A nanobody against a large polyvalent protein-associated domain

The surface this binder covers is mostly helical, with hydrophobic side chains set among charged ones, bordered by a strand and the target's N-terminal loop. The target is a large polyvalent protein-associated domain-containing protein from Eubacteriales, possibly just one domain of it. Nothing here is measured: structures and binding effects alike are computational predictions.

Target sequence: MEGMFLPVLSHFQNENIWIASDGKLRYQVSPVTVEKEDGTKEELLIGETWEGPWSREFSEIEAVEEFPMTDDGIEELRAWLILESMDINARPDKSLEENMARREAAIQARKDAENKEEEGN

Starting nanobody: DVQLVESGGGSVQAGGSLRLSCAASGRTSGIKIRAWFRQAPGKEREFVVAIVPSSGYSSYADSVKGRFTISVDNAKDTVYLQMNSLKPEDTAVYYCAAIVLDPDTGDLEVYWGLGTQVTVSS

Numbering runs sequentially along each chain, without an antibody scheme. Each candidate mutates the incumbent, the best binder so far, and is compared with it.

Changing proline 103 to lysine, glycine 106 to asparagine and leucine 108 to valine, all in CDR3, yields a predicted tighter binder. Lys103 reaches target Glu75, where proline made no steady contact, and Asn106 adds a hydrogen bond to target Arg78. Val108 keeps only Met1 of the target residues that leucine touched. The new polar contacts may help, though no mutation is isolated. This candidate becomes the incumbent.

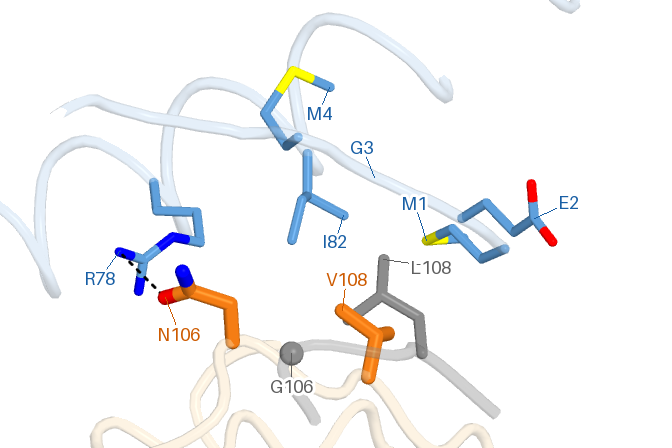
Leucine 108 to valine and glycine 106 to asparagine near target Met1, Gly3 and Arg78, with old side chains gray, new ones orange and target residues blue. Each close-up shows one of several predicted models, with close polar atoms joined by dashes; a bond that most other predictions lack is treated as absent in the text.

With alanine 50 to arginine and isoleucine 51 to tyrosine in CDR2, the modelled complex seems far more loosely bound. No reliable pose emerges. Ala50 lies against target Leu83, which Ile51 only grazes, so a long charged side chain at 50 may find no room, although the tyrosine could also be responsible.

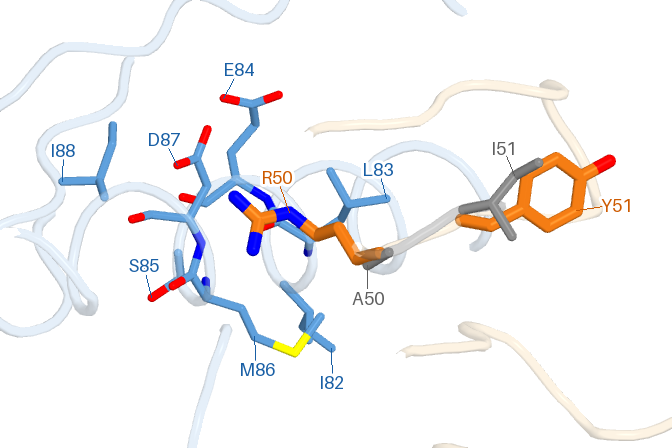
Alanine 50 to arginine and isoleucine 51 to tyrosine, laid onto the earlier pose near target Leu83 and Met86.

The predicted interface after tyrosine 57 to isoleucine in CDR2 and leucine 101 to isoleucine in CDR3 is plausibly more stable. Ile57 keeps target Glu65 and Trp80 but gives up Leu83 and a hydrogen bond to Glu84. Ile101 covers target Ala79 and Ile82, as leucine did. The contacts do not readily explain the gain, but both mutations carry forward.

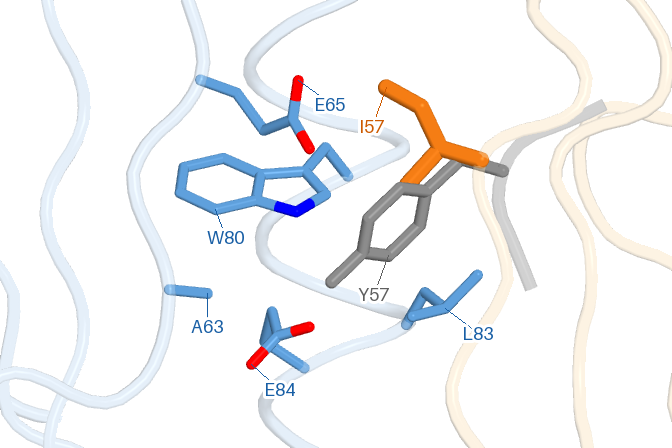
Tyrosine 57 to isoleucine beside target Glu65, Trp80, Leu83 and Glu84.

With serine 55 to histidine, isoleucine 101 to phenylalanine and asparagine 106 to histidine in place, predicted binding is weaker than for the incumbent. His55 in CDR2 gains contact with target Phe67 and Glu76, and Phe101 adds Arg78. His106 trades the hydrogen bond to target Arg78 for a backbone bond with Gly3. The larger rings may fit poorly despite their added contacts.

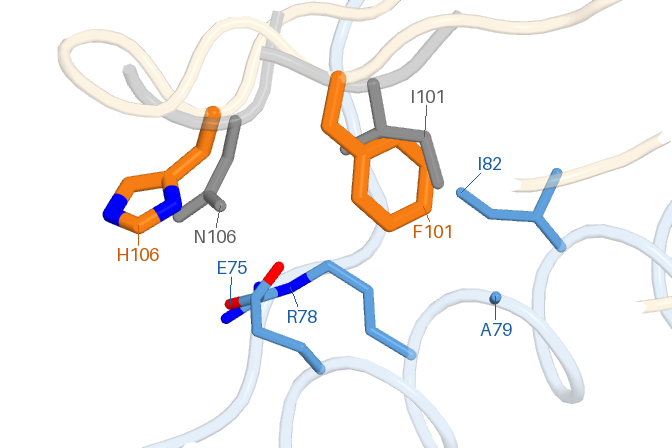
Isoleucine 101 to phenylalanine and asparagine 106 to histidine near target Arg78, Ala79 and Ile82.

The computed binding call for serine 59 to proline in CDR2 is a large loss. Serine hydrogen-bonds to target Asp87, whereas the proline variant finds no dependable pose. Proline removes the hydroxyl, but it also removes a backbone NH and restricts the chain, so it may distort this part of the nanobody.

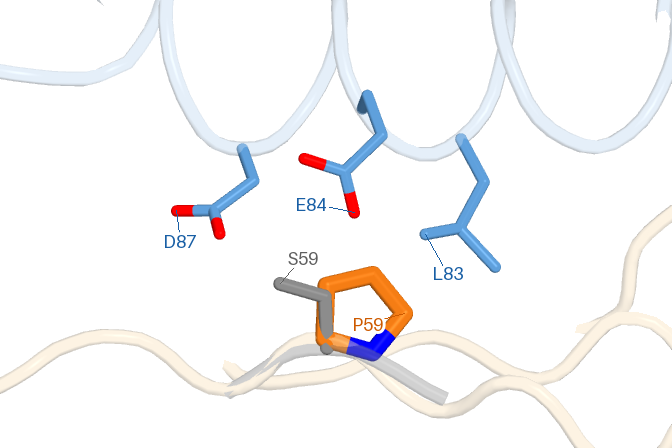
Serine 59 to proline, laid onto the earlier pose beside target Leu83, Glu84 and Asp87.

Changing valine 52 to aspartate and serine 59 to methionine, both in CDR2, yields a much looser binder in the prediction. Valine rests on target Ala79 and Leu83; aspartate abandons that packing and brings negative charge near target Glu76, a likely penalty. Met59 touches target Leu83, Glu84 and Asp87 but loses the hydrogen bond. Binder Phe37 and Ala50 also lose hydrophobic contacts.

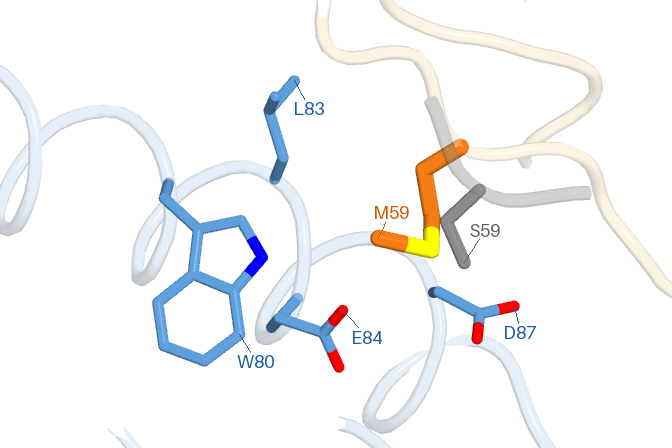
Serine 59 to methionine among target Trp80, Leu83, Glu84 and Asp87.

With isoleucine 101 to arginine, the computed complex seems more loosely bound. Arginine forms a salt bridge with target Glu75, but it leaves Ala79 and Ile82 and approaches the positive Arg78, which binder Asn106 no longer contacts. The salt bridge apparently cannot pay for the repulsion and lost packing.

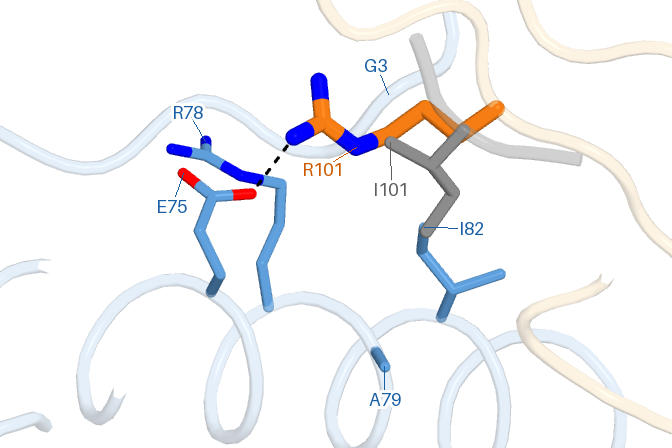
Isoleucine 101 to arginine near target Glu75, Arg78, Ala79 and Ile82.

The modelled interface after serine 55 to threonine, serine 58 to aspartate and serine 59 to glycine in CDR2 is plausibly as stable as before. Thr55 settles against target Glu76, position 58 stays marginal, and Gly59 loses the bond to target Asp87. That bond is either dispensable or compensated here. A tie leaves the incumbent in place.

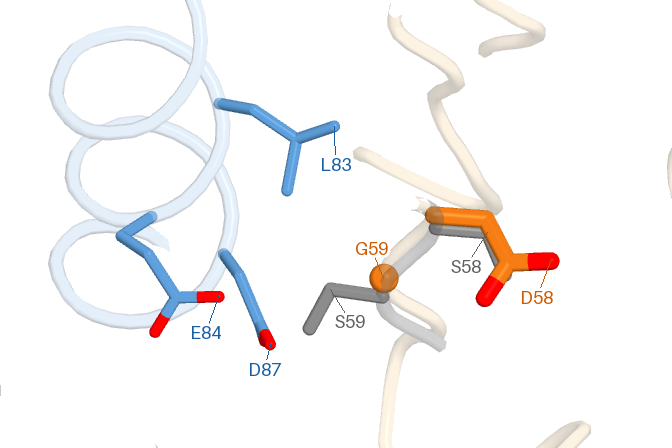
Serine 59 to glycine and serine 58 to aspartate near target Leu83, Glu84 and Asp87.

With lysine 32 to arginine, isoleucine 51 to asparagine and asparagine 106 to tryptophan in place, binding is expected to be weaker than for the incumbent. Arg32 in CDR1 preserves the salt bridge to target Glu76 and adds Ala79. Trp106 lies against target Phe5 and Arg78 without asparagine's hydrogen bond. Position 51 hardly meets the target, so any cost there may arise within the nanobody.

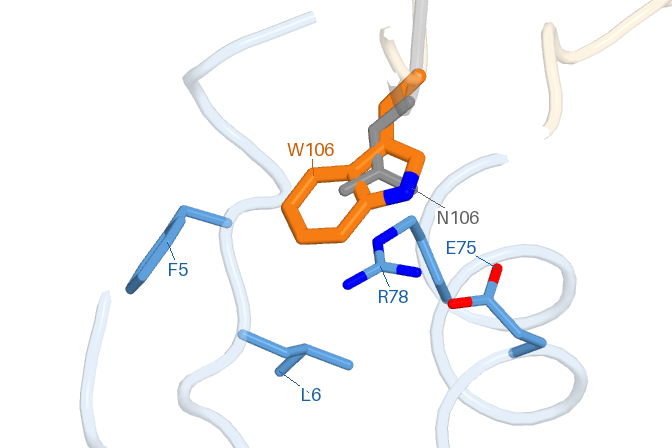
Asparagine 106 to tryptophan beside target Phe5 and Arg78.

The predicted binding call for asparagine 106 to glycine and valine 108 to threonine is no change. Gly106 loses the bond to target Arg78, and Thr108 only brushes the Met1 that valine rested on. Losing that bond therefore seems insufficient to explain the histidine and tryptophan results; bulk or the accompanying mutations may matter more.

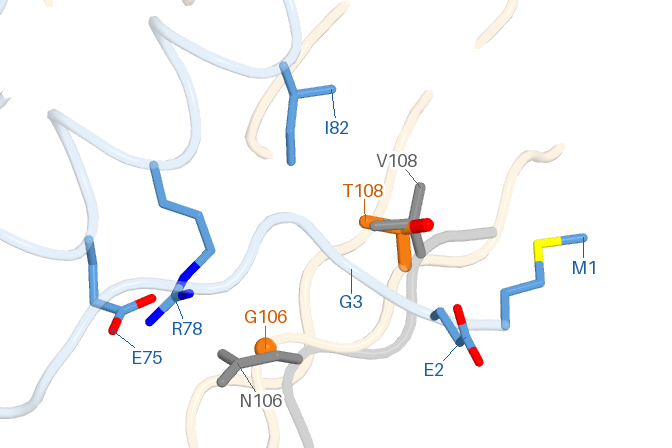
Asparagine 106 to glycine and valine 108 to threonine near target Met1, Glu2 and Arg78.

Changing isoleucine 57 to leucine yields a binder predicted to be tighter. Leucine retains target Glu65 and Trp80 and adds Phe67. The two side chains are isomers, so shape is the likely reason: branching farther from the backbone seems to suit this aromatic patch. This candidate becomes the incumbent.

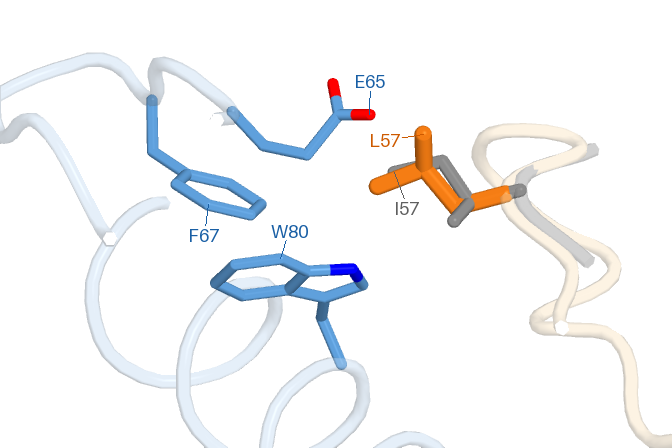
Isoleucine 57 to leucine against target Glu65, Phe67 and Trp80.

With serine 59 to asparagine and isoleucine 101 to arginine, the predicted complex seems far more loosely bound. Asn59 hydrogen-bonds to target Glu84 as well as Asp87, while Arg101 again exchanges hydrophobic packing for a salt bridge beside target Arg78. The loss exceeds that for arginine alone on the previous incumbent, suggesting that asparagine costs something despite its extra bond.

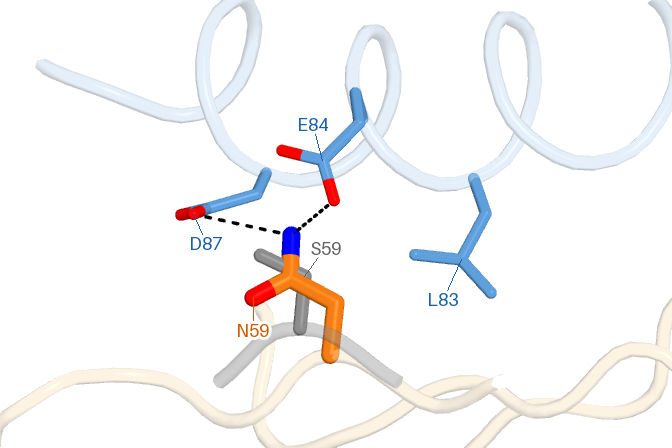
Serine 59 to asparagine beside target Leu83, Glu84 and Asp87.

The computed interface after aspartate 107 to asparagine in CDR3 is plausibly as stable as before. Aspartate scarcely reaches target Met1 and asparagine has no lasting contact, so the charge here appears to matter little.

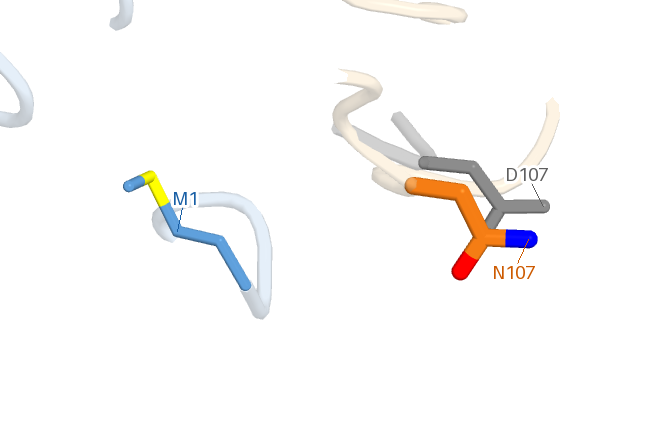
Aspartate 107 to asparagine near target Met1.

With serine 54 to isoleucine and serine 59 to glycine in place in CDR2, modelled binding is weaker than for the incumbent. The hydrogen bonds to target Glu76 and Asp87 both disappear. Since Gly59 was tolerated in another combination, suspicion falls on Ile54, which offers a carboxylate no donor, or on losing both bonds together.

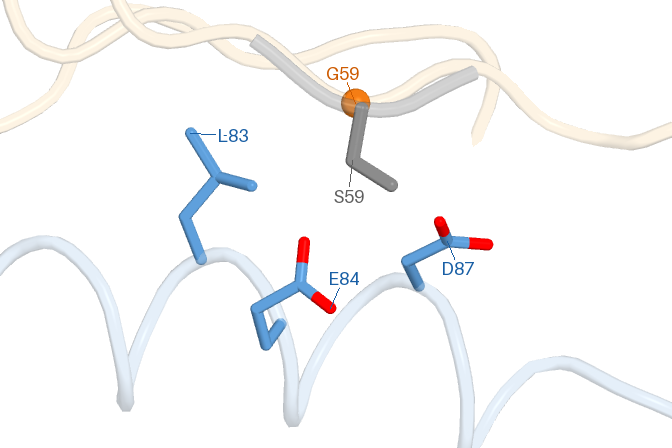
Serine 59 to glycine near target Leu83, Glu84 and Asp87.

The predicted binding call for isoleucine 33 to threonine and isoleucine 51 to threonine is a loss. Ile33 in CDR1 spans target Ala79, Ile82 and Leu83. Threonine hydrogen-bonds to the backbone of Ala79 but packs only against Leu83, probably a poor trade on a hydrophobic patch. Thr51 stays marginal, though it may share the cost.

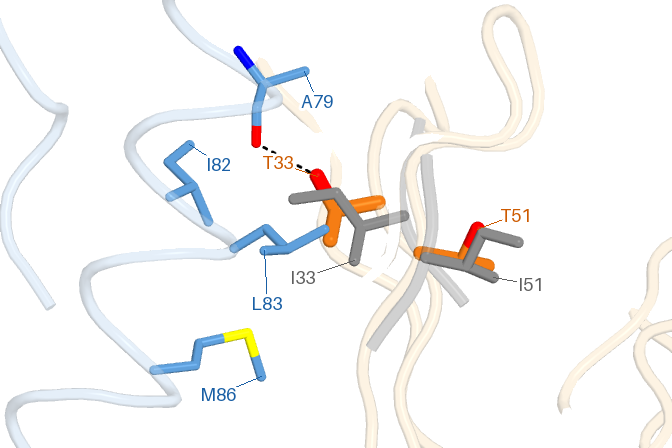
Isoleucine 33 to threonine and isoleucine 51 to threonine near target Ala79, Ile82 and Leu83.

Changing alanine 50 to leucine and isoleucine 99 to phenylalanine yields a far looser binder in the model. Ala50 and the CDR3 residue Ile99 already meet target Leu83 and Met86 respectively, and enlarging both leaves no credible pose. Crowding is a reasonable inference, though either mutation could cause it.

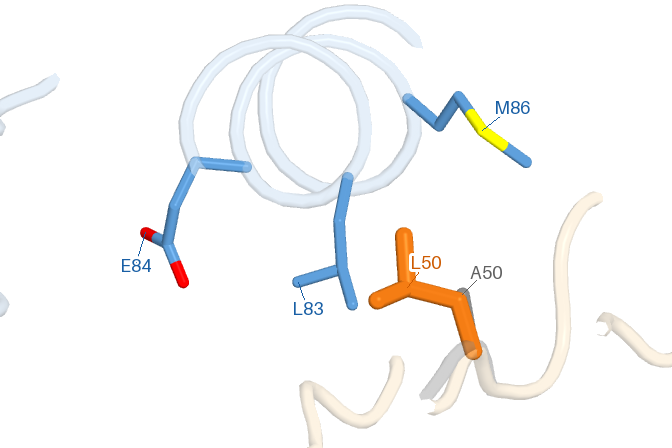
Alanine 50 to leucine, laid onto the earlier pose near target Leu83 and Met86.

The best design overall is the Leu57 candidate, which also carries Ile101, Lys103, Asn106 and Val108. It is predicted to bind far better than the starting nanobody, with a confidently modelled interface.

Final nanobody: DVQLVESGGGSVQAGGSLRLSCAASGRTSGIKIRAWFRQAPGKEREFVVAIVPSSGLSSYADSVKGRFTISVDNAKDTVYLQMNSLKPEDTAVYYCAAIVIDKDTNDVEVYWGLGTQVTVSS

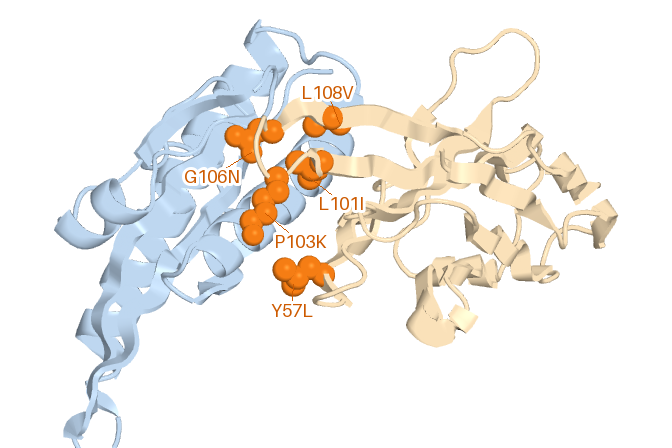
The final complex, with the target pale blue, the binder pale orange and side chains that differ from the start as orange spheres.

The predictions favor close hydrophobic cover of the target helix. Binder Ile33, Ala50, Val52 and Ile101 cover target Ala79, Ile82 and Leu83, while Ile99 and the framework residues Phe37 and Phe47 meet target Met86. Position 50 appears to need a small side chain, position 101 an aliphatic one, and position 57 does best with leucine against target Phe67 and Trp80.

Around that core, they favor keeping binder Lys32 and Ser54 opposite target Glu76, and small residues at 59 and 106, facing target Asp87 and Arg78. They argue against proline at 59, bulk near target Leu83 and Met86, negative charge beside target Glu76, and positive charge at 101 beside target Arg78, even when it brings a salt bridge.